Mutations in a minibinder against a Nocardioides DUF3515 protein

The target is a DUF3515 domain-containing protein from Nocardioides.

Target sequence: MLALLLPAVLTGCSALPGGSDDLPDLTEEEAASCARLVDALPDPLAGEDLTGRDDRTASWGAIELTCGVEEPEAYDEFAACIQVRRVGWFVPDSELEDLTGDATATALTTTPYVALHVPGELRGAGVDLMLAQLARPMKAELEAGEPCR

Starting binder sequence: QTKKEKYLEKKFKLLESYLKNGATIKIIDDDDDDDDDDDPVFVEVYKNGKPIWPFYFYRKDFRNFMKNYKKKQ

A model of the two together, with the target as the first chain:
Amino acid sequence: MLALLLPAVLTGCSALPGGSDDLPDLTEEEAASCARLVDALPDPLAGEDLTGRDDRTASWGAIELTCGVEEPEAYDEFAACIQVRRVGWFVPDSELEDLTGDATATALTTTPYVALHVPGELRGAGVDLMLAQLARPMKAELEAGEPCR
Amino acid sequence: QTKKEKYLEKKFKLLESYLKNGATIKIIDDDDDDDDDDDPVFVEVYKNGKPIWPFYFYRKDFRNFMKNYKKKQ
């Protein structure tokens, strides 16, 4: 006999789910438009070289674009709308007021929605210029939604 | 006041602050987008010989801002 056992160790596994960004599922049409958008993105963007892309995202160093994001939790009916070449972007007021910190602009006038993340050290490269350069491929490849009012 | 007007006001407040603190500007025409009739311009702000902030404006809005800023001088 036989009952030799190691006691179970209380040590929890620390294998947490990865810190991946969970993006919403896209329809086939939305995924196709994201892929076309990413293929048409400018290089450079406001002087920053394109350093990576896949069928839904692009990076210019630490500047990151993601096609197909949800409406930001900070969005409300009183939020400022940044319109540049007829594409409207939401940026939280605190990120607009702190011109040296990170900012994420989310285009809410297209389908899918697009997010552009600009780290604080690159805000002086020109967020407005970045948005202006993105407007043409976004209007060409994505469906137009409601404009900014 | 529309949401677009609020952002424009924030940009002009920032530009005014730079100018009052000795920055200079350079105006760069943006003629490359033929599906936008509003005649956009970039306004580069320089401080200590370095560019620090390019603004995007429609020319009408920027011209109106500069007219009003010069009256305050």

Every structure and binding outcome described here comes from computational prediction, not from measurement.

The first step is K6Y+D32E, and the modelled interface improves. In the binder's first helix, K6 only grazes target F78, whereas the tyrosine lies against target L96 and E97. In the binder's acidic loop, D32 has no lasting partner, but glutamate, one methylene longer, forms salt bridges with target R85 and R136. Either mutation could supply the gain. Both are kept in the parent, the best design so far, on which each new step is made.

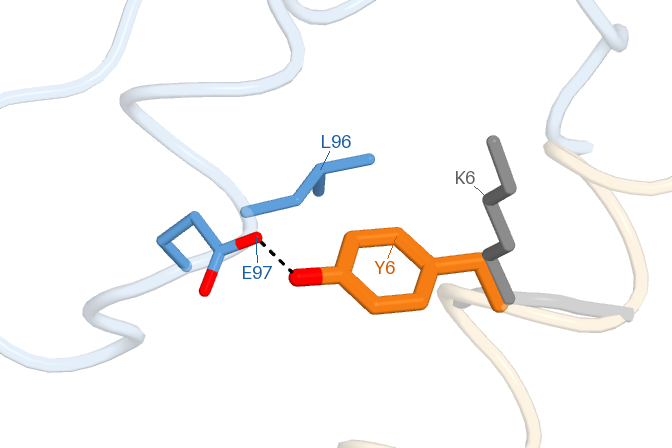
K6Y beside target L96 and E97, with the old side chain gray, the new one orange and target residues blue. The close-ups each come from a single predicted structure, whose polar contacts are dashed; the text counts only contacts that most of the models share.

With Y58E, predicted binding is far weaker. The binder's Y58, in its third strand, only brushes target Q83, yet the variant cannot be placed reliably on the target. So slight a contact does not explain the loss; the ring may instead support the binder's own fold.

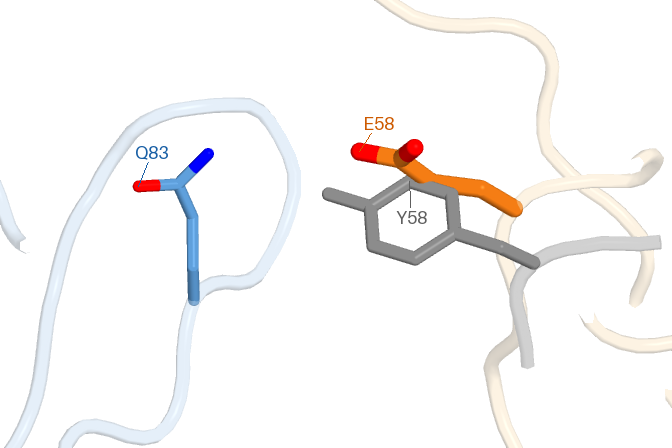
Y58E near target Q83.

Y7R+K10E is far inferior by the score. In the parent, Y7 rests on target I82, L96 and L99 and hydrogen-bonds to target D128, while K10 lies against target E97. The variant has no dependable binding mode. Arginine would bring charge into a hydrophobic patch and glutamate would face another acid, so either may be responsible.

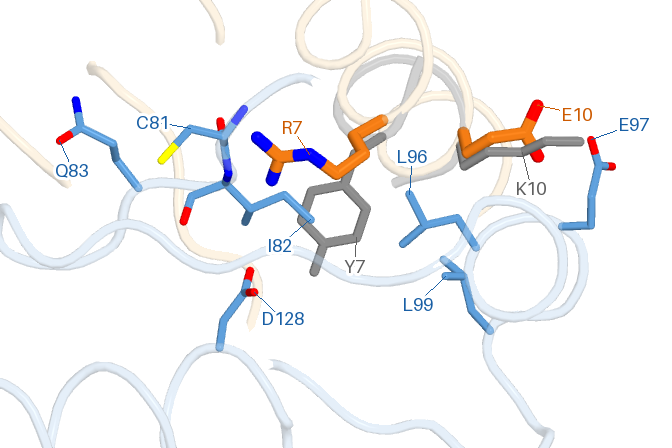
Y7R+K10E among target I82, L96, E97, L99 and D128.

The next step, K3D+F42Q, makes the modelled interface deteriorate sharply. The parent's K3 touches target A79 and A80 and pairs with target D93, while its F42 covers target R85, L129 and A132. Charge reversal beside D93 and loss of a nonpolar ring are both plausible reasons why no convincing complex emerges.

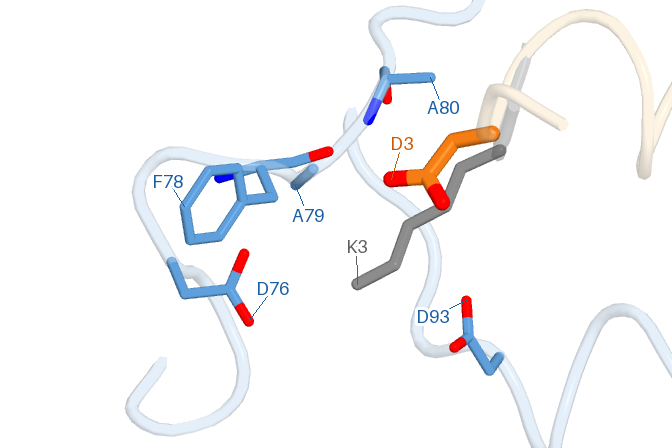
K3D with target F78, A79, A80 and D93.

For K11R+Y56F, predicted binding is much weaker. Binder K11 forms a salt bridge with target D128. Binder Y56 lies on target V84, R85 and D128, hydrogen-bonding through its hydroxyl to the R85 backbone and through its own backbone to D128. Although both mutations are conservative, the binder's placement becomes uncertain. The missing hydroxyl and the bulkier cation cannot be separated as causes.

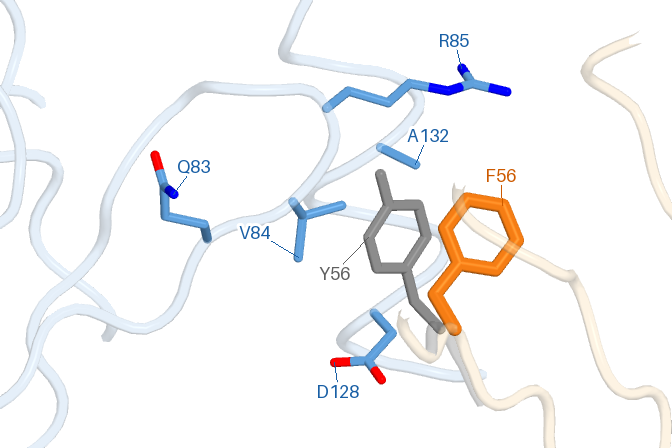
Y56F beside target V84, R85 and D128.

P51Q is superior by the score and enters the parent. Neither residue at this position in the binder's third strand holds a steady contact with the target. Elsewhere, binder K4 gains contact with target R149, and binder D33 and D35 form salt bridges with target R86. The benefit appears indirect, perhaps because removing proline lets the strand adjust.

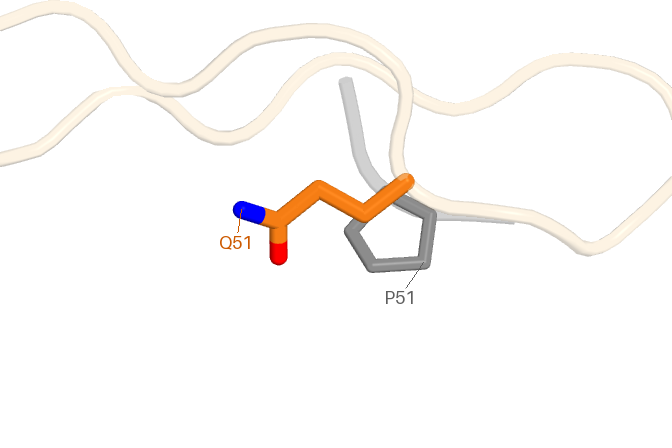
P51Q, with no target residue near enough to be shown.

On introducing K10Y, the modelled interface deteriorates. The lysine touches target E97 and L99 and forms a salt bridge with E97. Tyrosine keeps L99, reaches target G124 and hydrogen-bonds to the backbone of target R123. Binder K11 and W53 also gain contacts, but binder K3, K4 and Y6 lose theirs with target F78, R149 and D93, respectively. The additions apparently do not make up for what the helix gives away.

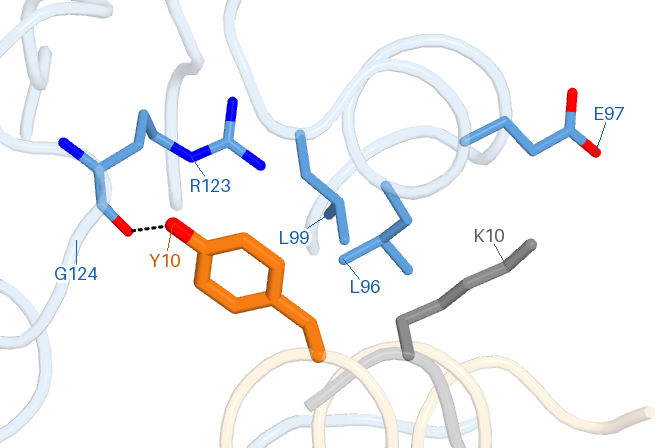
K10Y among target E97, L99, R123 and G124.

Y6W+D35P gives far weaker predicted binding. Binder Y6 sits against target D93 and L96 and hydrogen-bonds to target E97, whereas tryptophan lies on target F78, with the binder docked differently. Proline also removes the salt bridge from binder D35 to target R86. Each mutation gives up a polar interaction, and either could drive the rearrangement.

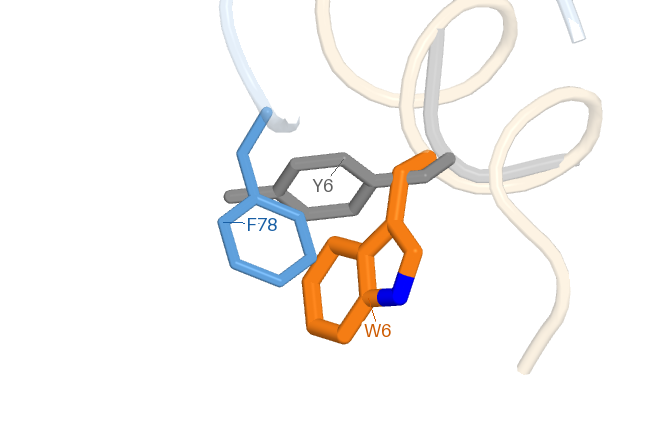
Y6W next to target F78.

The step E32W+F42V proves far inferior by the score. The parent's E32 lies along target R85 and pairs with target R136, which a neutral tryptophan cannot do by charge. Valine is probably too short to span target R85, L129 and A132 as binder F42 does. No reliable complex is predicted, and the share of each mutation is unknown.

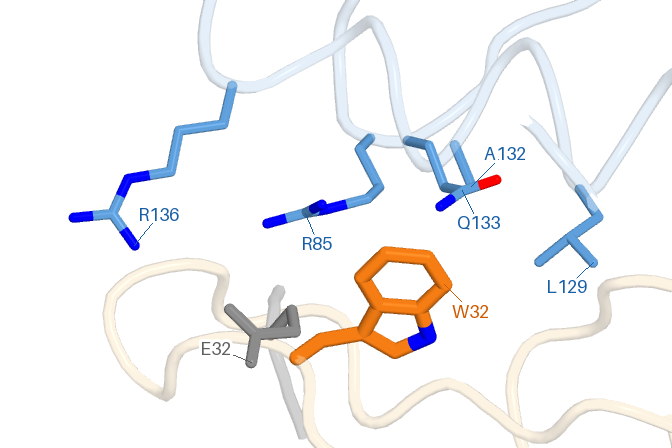
E32W with target R85, L129, A132 and R136.

With Y56I, the modelled interface deteriorates severely. Isoleucine is hydrophobic, but it has neither the flat ring that lies across target V84, R85 and D128 nor the hydroxyl that bonds to the R85 backbone. This mutation alone leaves the binder without a settled position, suggesting that hydrophobicity is not enough here.

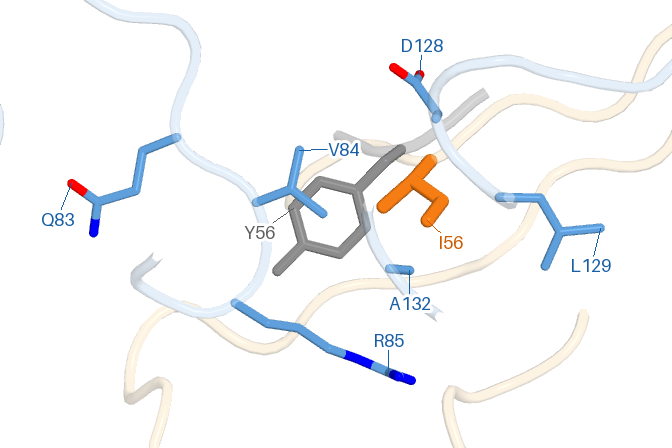
Y56I among target V84, R85, D128 and A132.

After F42P+W53F, predicted binding is much weaker. Proline removes the ring that covers target R85, L129 and A132, and may distort the binder's second strand. Phenylalanine offers less surface than binder W53, which touches target L99, T100, R123 and G124. The variant's docking is too uncertain to show which matters more.

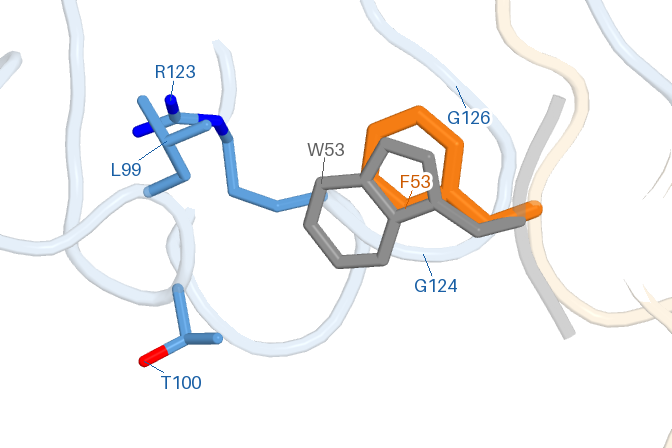
W53F near target L99, T100, R123 and G124.

By the score, Y7D is far inferior to the parent. The tyrosine's packing against target I82, L96 and L99 and its hydrogen bond to target D128 give way to no trustworthy arrangement. Aspartate is short and would bring a like charge toward D128. Together with the earlier arginine variant, this suggests that the site suits a large, uncharged side chain.

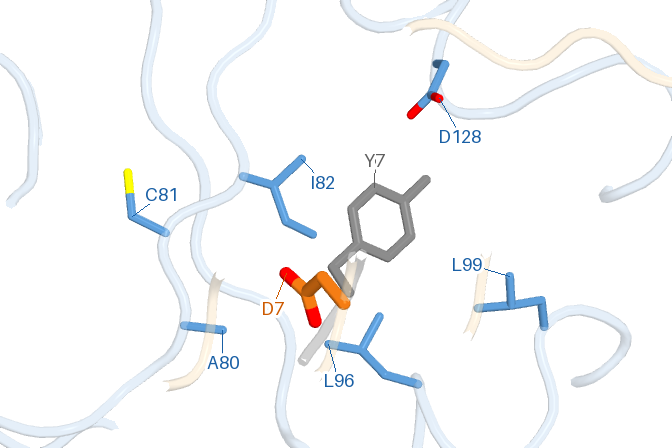
Y7D beside target I82, L96, L99 and D128.

Y56S leaves predicted binding far weaker. Serine retains a hydroxyl, but probably cannot reach the backbone of target R85 or cover target V84, and the complex is again ill defined. The phenylalanine, isoleucine and serine variants all fit a need for ring and hydroxyl together, though phenylalanine is not tested alone.

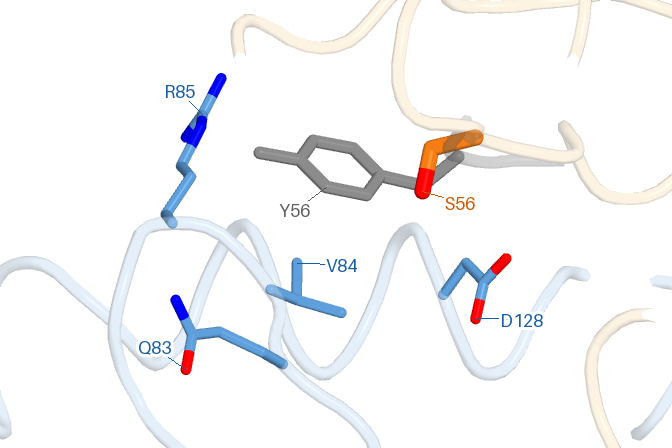
Y56S with target Q83, V84, R85 and D128.

The step P54V improves the modelled interface and is carried forward. Proline touches target A125, G126 and L129. Valine keeps the L129 contact and makes a main-chain hydrogen bond with the backbone of A125. Proline has no amide hydrogen to donate, so restoring one is a likely source of the gain. Binder W53 meanwhile shifts from target G124 to G126, and binder K4 leaves target R149.

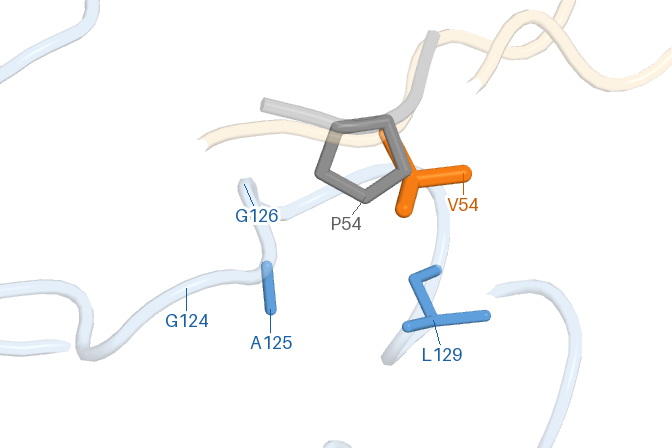
P54V alongside target G124, A125, G126 and L129.

W53E+V54F is greatly inferior by the score. Glutamate puts a charge where the binder's tryptophan meets target L99, T100 and G126. Phenylalanine may crowd target L129 and strain the backbone bond to target A125. With no credible placement for the variant, both explanations remain conjecture.

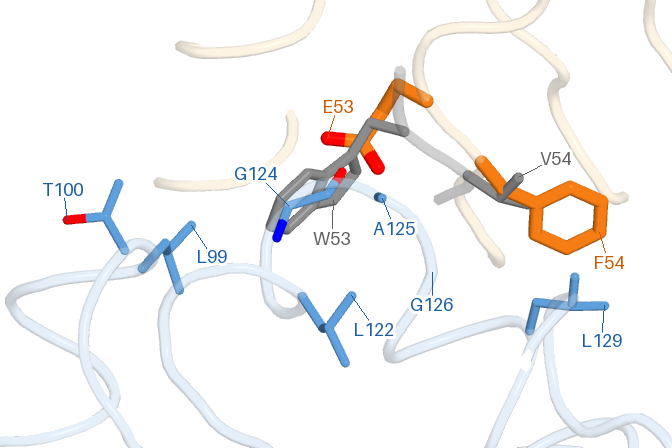
W53E+V54F among target L99, T100, A125, G126 and L129.

K10Y is now made in the current parent, and predicted binding is far weaker. Tyrosine keeps the lysine's contacts with target E97 and L99 and adds target L96, while binder W53 regains target G124. However, binder Y6 loses target D93 and L96, and binder Y7 loses its packing against target D128. In both parents, a ring at binder position 10 seems to gain contacts at the expense of its helical neighbours.

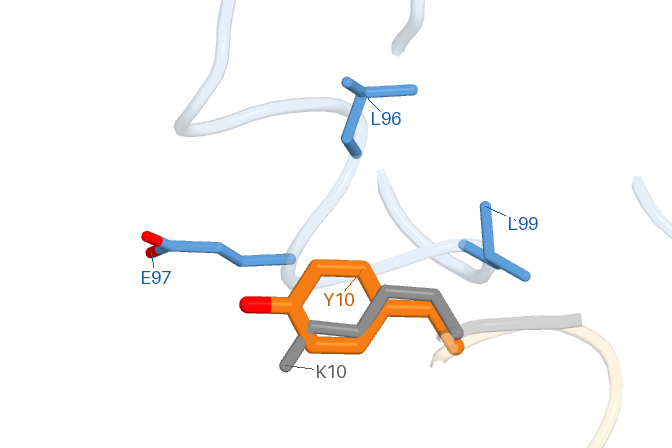
K10Y beside target L96, E97 and L99.

With S17T+W53Q, predicted binding is essentially unchanged, and the parent is retained. Binder position 17 has no steady target contact in either form. Glutamine gives up the tryptophan's packing on target L99, T100 and G126, but its main chain hydrogen-bonds to that of target G124. Binder F42 gains target L129, while binder Y6 loses target D93. These exchanges may roughly cancel, and the indole appears replaceable.

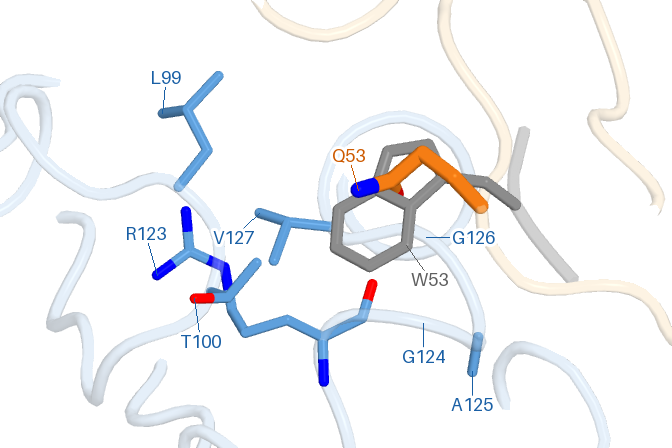
W53Q near target L99, T100, G124 and G126.

D36P causes the modelled interface to deteriorate greatly. The aspartate only skims target R86, and proline finds no stable partner. Beyond this site, the salt bridge from binder D33 to R86 disappears, as does the contact of binder W53 with target G126. Proline may restrict the loop shape that presents the binder's acids to the target.

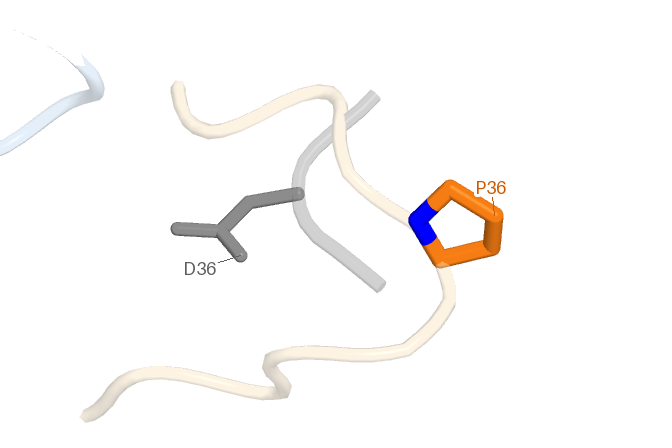
D36P, with no target residue close enough to appear.

The best design overall carries K6Y+D32E+P51Q+P54V. It is far superior to the starting binder by the score, and its interface is predicted with confidence.

Final binder sequence: QTKKEYYLEKKFKLLESYLKNGATIKIIDDDEDDDDDDDPVFVEVYKNGKQIWVFYFYRKDFRNFMKNYKKKQ

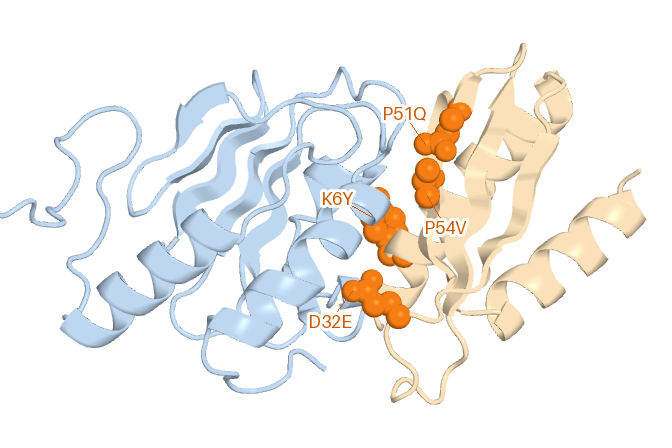
The final complex, with the target pale blue, the binder pale orange and side chains that differ from the start as orange spheres.

The predictions favor a binder helix that lays tyrosines on the target's hydrophobic patch, Y6 on target L96 and Y7 across target I82, L96 and L99. Lysines flank them: binder K3 pairs with target D93, binder K11 pairs with target D128, and binder K10 lies beside target E97. The target's R85, R86 and R136 are best met by a loop of acids, binder D30, E32 and D33, with the longer glutamate reaching R136.

On the binder's strands, the predictions favor Y56 for both packing and hydrogen bonding at target R85 and D128, F42 against target R85 and A132, and a modest hydrophobic residue such as V54 whose backbone can bond to target A125. Binder position 51 does better with glutamine than proline, and position 53 can accommodate glutamine as well as tryptophan. The predictions disfavor a charge at binder position 7, tyrosine at 10, proline at 36, smaller side chains at 56 and glutamate at 58. Replacing binder K3, K11 or F42 also looks risky, although that evidence comes only from paired mutations.